Binding an ANTAR domain protein with an antibody Fv

An arginine at the end of the target's last helix brings a positive charge to the edge of a site built from leucines, a methionine and several glutamates. The target is an ANTAR domain-containing protein from a Dehalococcoidia bacterium. Every structure and outcome here is computed, and none is measured.

Target: MKGNTEPRTTETGRLMTTDDLLQALNQVTSTADARALLSRAMRVTGARQHRQLQLSELVQMCEALAVEGGAIQKVAEEIAMSALRD

Starting Fv: VH: EVKLEESGGGLVQAGGSMKLSCVASGFDFERFPMNWVRQSPEKGLEWVAEIGIRAFGYATHYAESVKGRFSISRDDSRSTVYLQMNNLRAEDTGIYYCTRPISPFNTALKYWGQGTSVTVSS VL: DIVLTQSPASLAVSPGQRATISCRPSESVDKEGLSFMNWFQQKPGQPPKLLIYAASNLASGVPARFTGSGSGTDFSLNIHPMEEDDIAMYFCQQTRQVHSTFGGGTKLEIK

Modelled complex:
């Protein structure tokens, strides 16, 4: 159940989608809560569901999610950190 | 409020060793990668080392000029980052700053200690 | 390593006027819509103070008279209007790589 690396791409050039973020969030909270958090982040940032997120969009999504604190904050920060380091 | 306080600097003979410490407070230390940056009149500002967080296996990175001689480490329970410096040389002389980025992922180094002075004599 | 060339090395500006400092990386510091260029101010006896991150974002607590611009291999820091409090050394830094590098610095003085 704790597949840490699957949604993060190791594939050349493939960026995360909002579905990849949902999957990561679901590792630390319920699916219902994860979906609600993601929906709020998409409204704040303007990100579109099912589309690849540019690095700047992914960072904005992670910033919006990190406001939640706790485990959500840690997941969001780790995703952004990994993406920003390549 | 975020505070970083370096210590352990001083005068040391070339070829000697010295260990620097940086005690952090006012933030959740374990969430942040931590860095050392040094400054000298001759070389200006020079990034030295970074240590990552537990989620990334505490991965370390070093400037080429110090690789093999310096070792960065951290103790999350004490909110402290360390820099072990071995085989010191005159060019290692400078002020050593402990730094933290704006956020765990934003790499811009917003928080700096006052620095600790290291003088390597020959 | 990415070398950052700052110019000028020294600049004297009258209060109220505009100071412009350039930083030119040896290769692009951009990645997917972000520029990994930061600017610092340093006064004597103090650590560097972050002014601008990601080329153009003003750090918290920094006056709006500081502006950053540029992308790729051509960046600038603009100070307008120049104030006496702005006398300092200024450094650019790239963080596109974990192995980051700093520019050589620009000394800003009052004319």
């Amino acid at each position: 159940m704790k597949g840490n690396t699957e949604p993060r791409t190791t594939e050349t050039g493939r960026l995360m989608t909002t579905d990849d973020l949902l999957q990561a969030l679901n590792q630390v909270t319920s699916t219902a809560d994860a979906r609600a958090l993601l929906s709020r982040a998409m409204r704040v940032t303007g990100a579109r569901q099912h589309r690849q997120l540019q690095l700047s969009e992914l960072v904005q999504m992670c910033e919006a999610l990190a406001v939640e604190g706790g485990a959500i904050q840690k997941v969001a920060e780790e995703i952004a950190m990994s993406a920003l380091r390549d | 409020e975020v505070k970083l306080e370096e210590s352990g600097g001083g005068l040391v003979q070339a070829g000697g060793s010295m260990k620097l410490s940086c005690v952090a407070s006012g933030f959740d230390f374990e969430r942040f990668p931590m860095n050392w940056v040094r400054q000298s009149p001759e070389k200006g500002l020079e990034w030295v080392a970074e240590i990552g967080i537990r989620a990334f296996g505490y991965a370390t990175h070093y400037a080429e000029s110090v690789k093999g001689r310096f070792s960065i480490s951290r103790d999350d329970s004490r909110s402290t980052v360390y820099l072990q410096m071995n085989n010191l040389r005159a060019e290692d002389t400078g002020i050593y700053y402990c730094t933290r980025p704006i956020s765990p992922f934003n790499t811009a180094l917003k928080y700096w200690g006052q620095g600790t002075s290291v003088t390597v004599s020959s | 390593d990415i070398v950052l060339t700052q110019s000028p090395a020294s600049l004297a500006v009258s209060p109220g006027q505009r100071a412009t400092i350039s930083c030119r990386p040896s290769e692009s510091v951009d990645k997917e819509g972000l520029s990994f260029m930061n600017w610092f101010q340093q006064k004597p006896g103090q650590p560097p103070k972050l002014l601008i991150y990601a080329a153009s974002n003003l750090a918290s607590g920094v006056p709006a008279r500081f502006t950053g611009s540029g992308s790729g291999t051509d960046f600038s820091l603009n100070i307008h209007p120049m104030e006496e409090d702005d006398i300092a050394m200024y450094f650019c830094q790239q963080t596109r790589q974990v192995h980051s590098t700093f520019g050589g610095g620009t000394k800003l003085e009052i004319k």

H: and L: mark the binder's heavy and light chains, each numbered sequentially, and unprefixed residues belong to the target. That arginine, R85, starts in a salt bridge with H:E50. The heavy chain covers the helix around M81, while CDR-L1 reaches L55. Each step modifies the current lead, initially the starting Fv.

The first step swaps R to N at position H:31, which pairs with E77, and L to N at L:34, which rests against L55 and S56. Carrying both, the binder is predicted to attach less firmly. No reliable pose emerges, perhaps because asparagine supplies neither the charge nor the nonpolar surface it replaces.

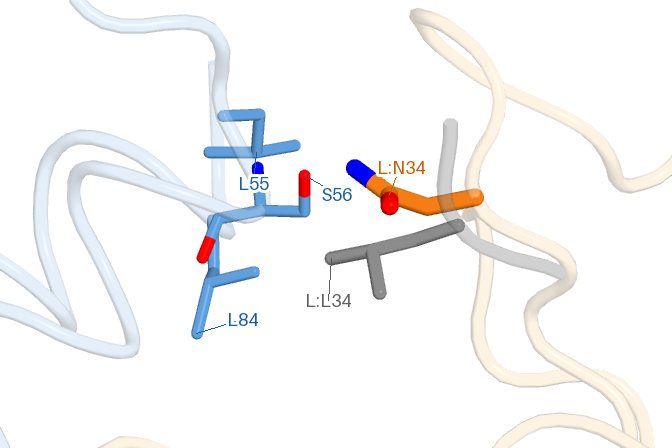
L to N at L:34 overlaid on the earlier pose near L55, S56 and L84, with the old side chain gray, the new one orange and the target blue. The close-ups each come from a single predicted structure, whose polar contacts are dashed; the description keeps to bonds found in a majority of the models.

Next come I to W at H:53, which touches M81, and F to L at H:105, whose ring lies among V59, E63, E77, A80, M81 and L84. Once these are made, the modelled interaction is undermined and its geometry uncertain. Tryptophan may crowd M81, or leucine may underfill the ring's space.

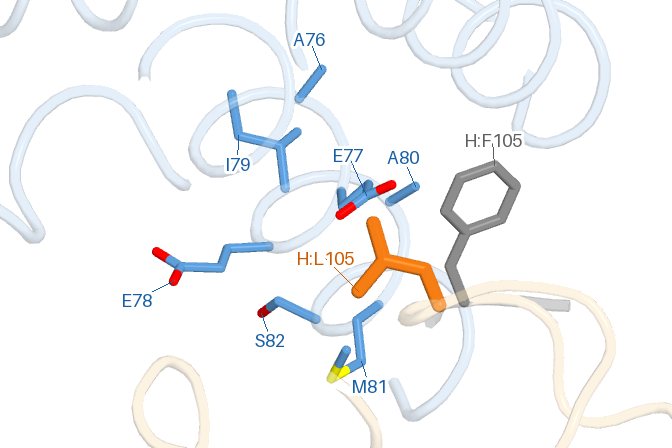
F to L at H:105 overlaid near E77, A80 and M81.

F to L at H:105 is also worth a look alongside F to L at H:56, which covers E78, M81 and S82. Together they impair predicted binding and leave the pose unresolved. The swap shared with the previous step, at H:105, is the natural suspect.

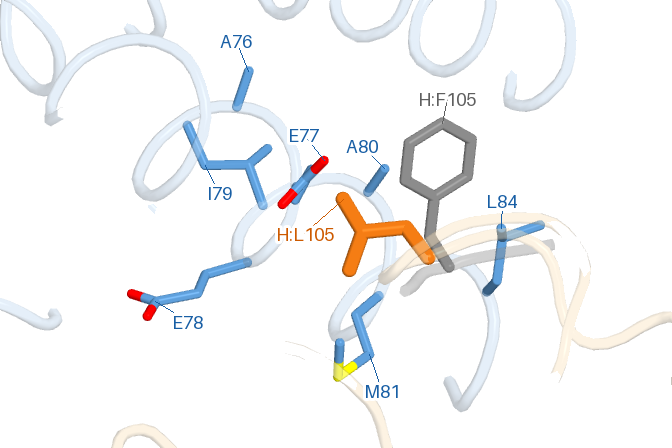
F to L at H:105 overlaid near E77, A80, M81 and L84.

Under evaluation next are R to K at H:31, the partner of E77, and E to D at L:32, which touches L15 and L55. The result is a looser predicted binder with no dependable pose. Both charges survive, so side-chain length or shape may matter.

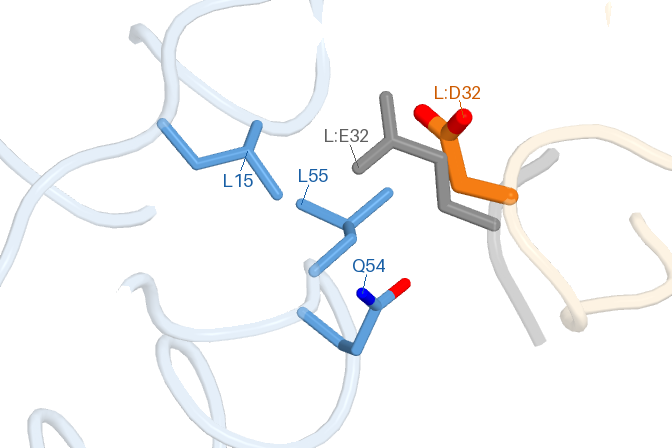
E to D at L:32 overlaid near L15, Q54 and L55.

E to K at H:30 changes a residue without steady contact, and V to I at L:98 one that grazes R85. With these, the binder is expected to hold less firmly. Its placement is uncertain, and the contacts offer no explanation.

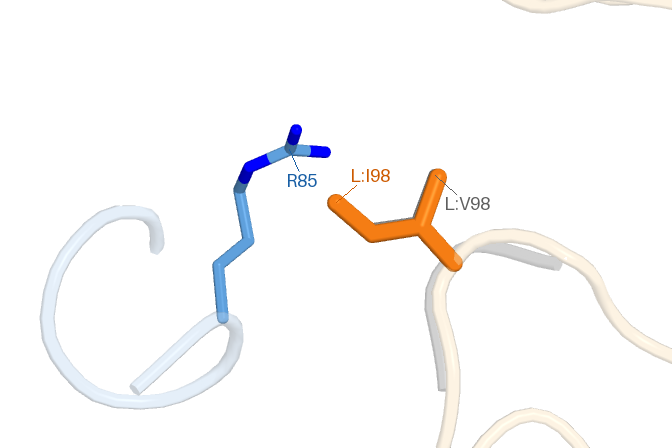
V to I at L:98 overlaid beside R85.

R to E at H:31 reverses the charge facing E77, while L to F at L:34 enlarges the residue on L55 and S56. Predicted binding is about preserved, but in a different pose. L:F34 now lies on E77, A80, M81 and L84, and H:E31 brushes Q27, so the tie says little about either swap in the original arrangement. The current lead stays.

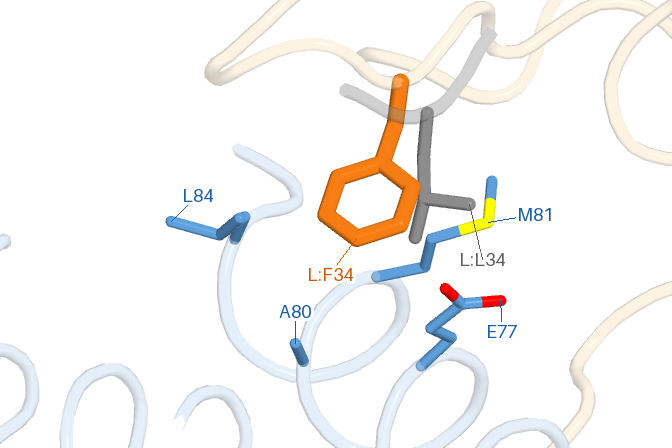
L to F at L:34 near E77, A80, M81 and L84, with the old binder laid onto the new pose.

Another pair to examine is P to D at H:101, which has no stable contact, and V to I at L:98, at the fringe of R85. It greatly improves predicted binding and becomes the current lead. H:D101 forms a salt bridge with R85 and L:I98 packs against it. H:P33 and H:P104 gain M81, H:I53 loses it, and H:F105 trades M81 and L84 for C62. Arginine offers both a charged tip and a nonpolar stem, which plausibly suits this pair, though neither swap is isolated.

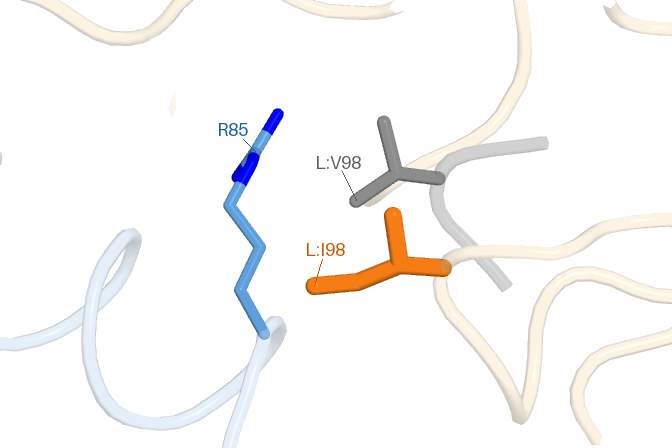
V to I at L:98 beside R85.

The next step tests N to V at H:106 and T to P at H:107, both in light contact with L84. The variant is predicted to bind far more loosely, without a trustworthy pose. Proline restricts the backbone and may distort CDR-H3.

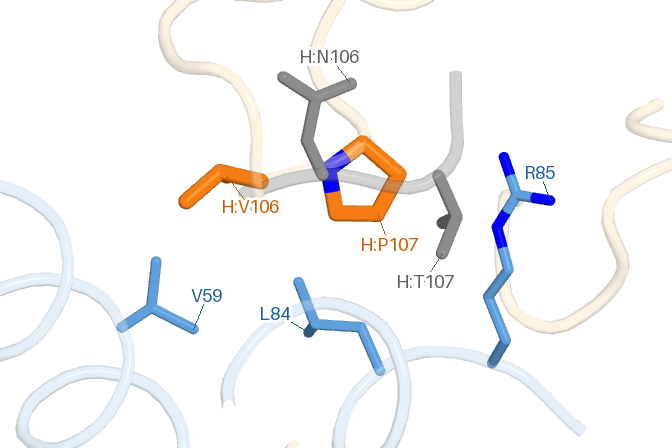
N to V at H:106 and T to P at H:107 near V59, L84 and R85.

F to L at H:56, over E78, M81 and S82, now comes with N to K at L:57, which makes no steady contact. Carrying them, the binder should attach more firmly according to the prediction, and both go forward into the current lead. H:L56 keeps only M81, H:I53 returns to M81, and L:K57 stays clear of the target. The smaller side chain may let its neighbour settle, although an indirect effect of the lysine remains possible.

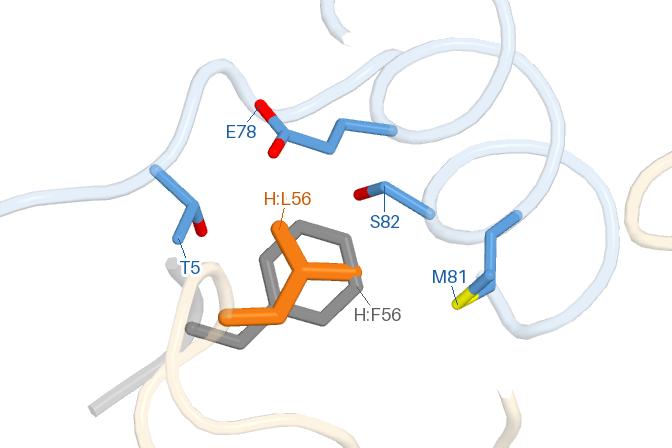
F to L at H:56 near E78, M81 and S82.

T to I at H:107, which skims L84, is paired with H to R at L:99, which lacks a lasting contact. Once both are in, the computed interaction is severely weakened. The binder adopts another pose, with H:I107 on E78 and M81 and L:R99 still unengaged. Added positive charge beside the residues holding R85 could be responsible.

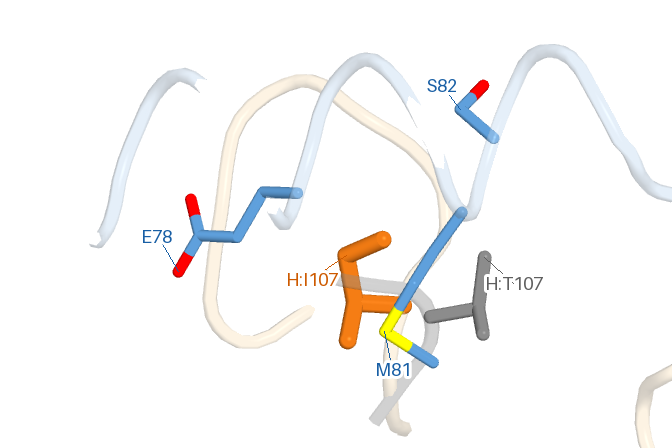
T to I at H:107 near E78, M81 and S82, with the old binder laid onto the new pose.

Consider next L to T at L:34, on L55 and S56, with F to Y at L:36, on L55 and L84. These sharply impair predicted binding, and the pose shifts. L:Y36 keeps both leucines, but L:T34 only brushes S56. H:T107 gains L84 while H:L56 loses M81. Reduced nonpolar cover on L55 is a plausible cause.

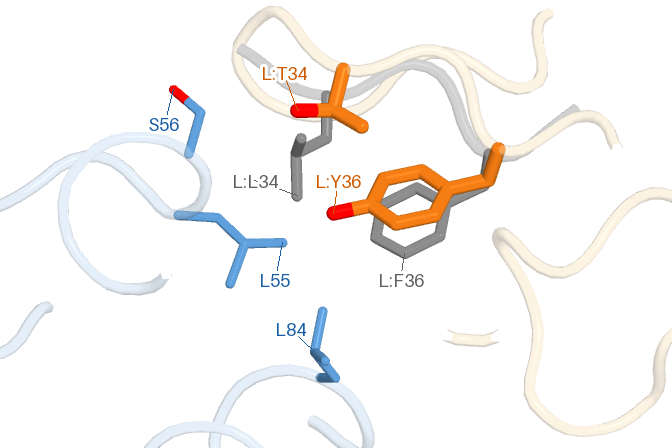
L to T at L:34 and F to Y at L:36 near L55, S56 and L84.

Now under test are A to W at H:55, against E78, and E to W at L:32. In the current lead, L:E32 forms a salt bridge with R8, packs against Q54 and L55, and hydrogen-bonds with L55 and S56, partly backbone to backbone. The predicted binder is much looser and has no settled pose. Tryptophan cannot replace the salt bridge and may be too bulky at either position.

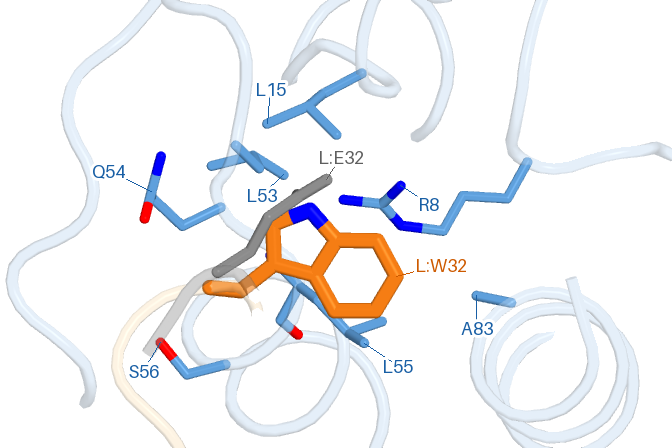
E to W at L:32 overlaid near R8, Q54, L55 and S56.

E to T at L:32 alters the same network, joined by L to F at L:34, on L55 and S56. With them, expected attachment is far less firm. The pose shifts, neither new residue holds a contact, and H:R31 and L:I98 release E77 and R85. Losing the CDR-L1 anchor apparently unsettles distant contacts too.

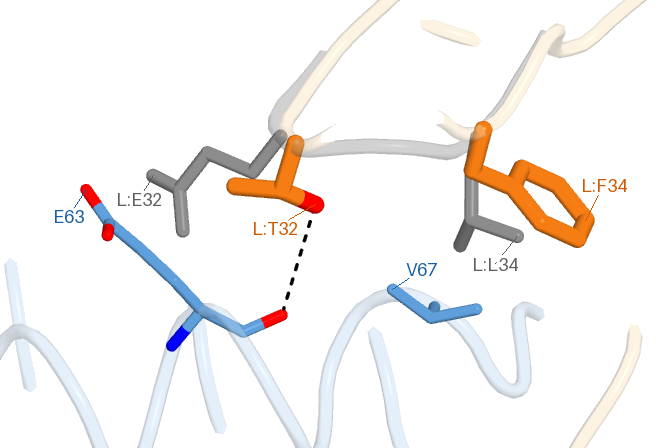
E to T at L:32 and L to F at L:34 with E63 and V67, the old binder laid onto the new pose.

N to V at H:106 returns with T to I at H:107, where both original residues graze L84. The modelled interaction stays about level, and the current lead is kept. H:V106 still grazes L84 and H:I107 packs against L84 and R85, but H:L56 loses M81 and L:I98 loses R85, so the changes may cancel. Since this pair is tolerated, the earlier losses with these swaps more likely trace to H:P107 and L:R99.

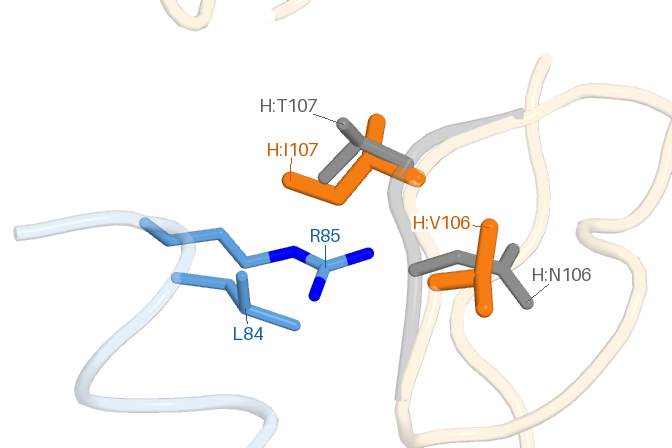
N to V at H:106 and T to I at H:107 near L84 and R85.

Also worth examining are P to K at H:33, on M81 and R85, and P to H at H:104, on E77 and M81. They heavily impair predicted binding. In a shifted pose, H:H104 keeps only E77 and H:K33 sits close to R85. The H:D101 salt bridge and a hydrogen bond from L:E32 to S56 disappear. Repulsion between lysine and arginine probably contributes.

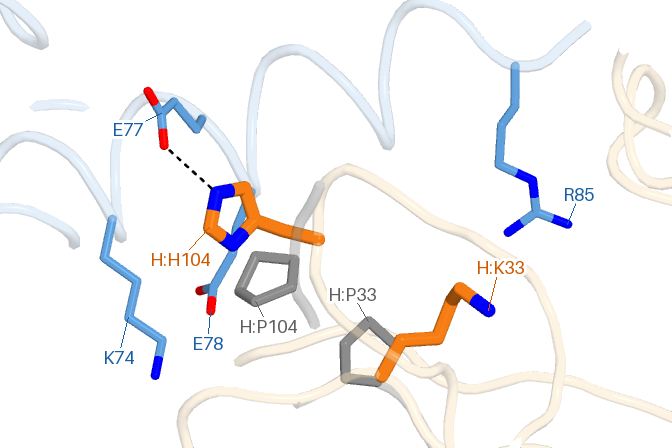
P to K at H:33 and P to H at H:104 near E77, E78 and R85, with the old binder laid onto the new pose.

D to N at H:101 neutralizes a partner of R85, while K to Y at L:31 replaces a residue that touches L55 and hydrogen-bonds to the D86 backbone. This gives a much looser predicted binder that cannot be placed reliably. Losing either polar interaction could account for it.

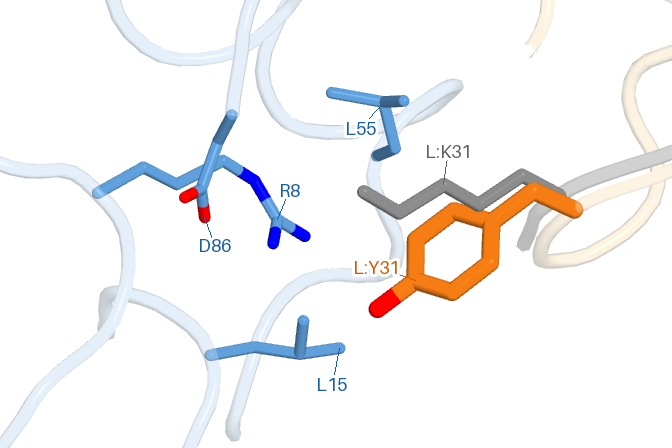
K to Y at L:31 overlaid near R8, L15, L55 and D86.

F to Y at H:105, now among C62, E63, A66, E77 and A80, accompanies E to L at L:32, the link to R8, L55 and S56. Carrying both, the binder is predicted to attach far less firmly, with no clear pose. The hydroxyl may fit poorly between the helices, and leucine cannot pair with R8.

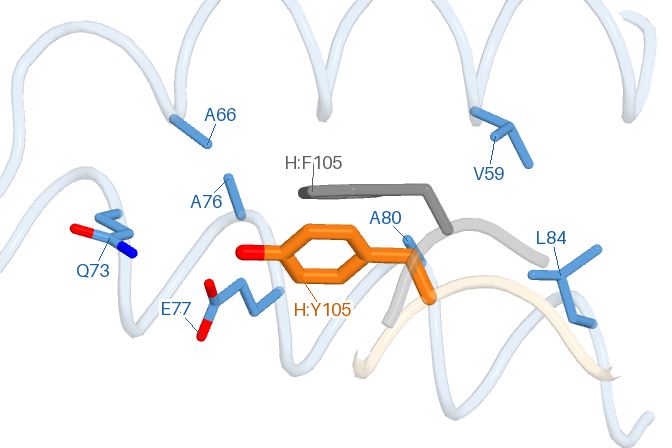
F to Y at H:105 overlaid near A66, E77 and A80.

The best design overall carries P to D at H:101, V to I at L:98, F to L at H:56 and N to K at L:57. It is predicted to bind far better than the start, with a confidently modelled interface.

Final Fv: VH: EVKLEESGGGLVQAGGSMKLSCVASGFDFERFPMNWVRQSPEKGLEWVAEIGIRALGYATHYAESVKGRFSISRDDSRSTVYLQMNNLRAEDTGIYYCTRDISPFNTALKYWGQGTSVTVSS VL: DIVLTQSPASLAVSPGQRATISCRPSESVDKEGLSFMNWFQQKPGQPPKLLIYAASKLASGVPARFTGSGSGTDFSLNIHPMEEDDIAMYFCQQTRQIHSTFGGGTKLEIK

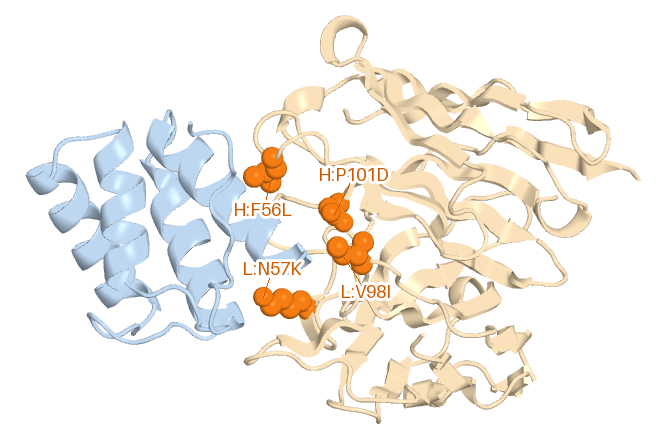
The final complex, with the target pale blue, the binder pale orange and side chains differing from the start as orange spheres.

The predictions favor surrounding R85 with acids at H:50 and H:101 and nonpolar packing from H:P33 and L:I98. M81 suits compact nonpolar residues: H:I53, H:L56 and the prolines at H:33 and H:104. Phenylalanine is favored at H:105, between the helices, with H:R31 facing E77. On the light chain, they favor E at L:32 for R8 and the L55–S56 backbone, K at L:31 for the D86 backbone, and L:L34 and L:F36 over L55.

They disfavor positive charge near R85, proline at H:107, replacements for L:E32 or H:F105, and smaller polar residues at L:34. Because every swap comes with a partner, each single-position preference remains an inference.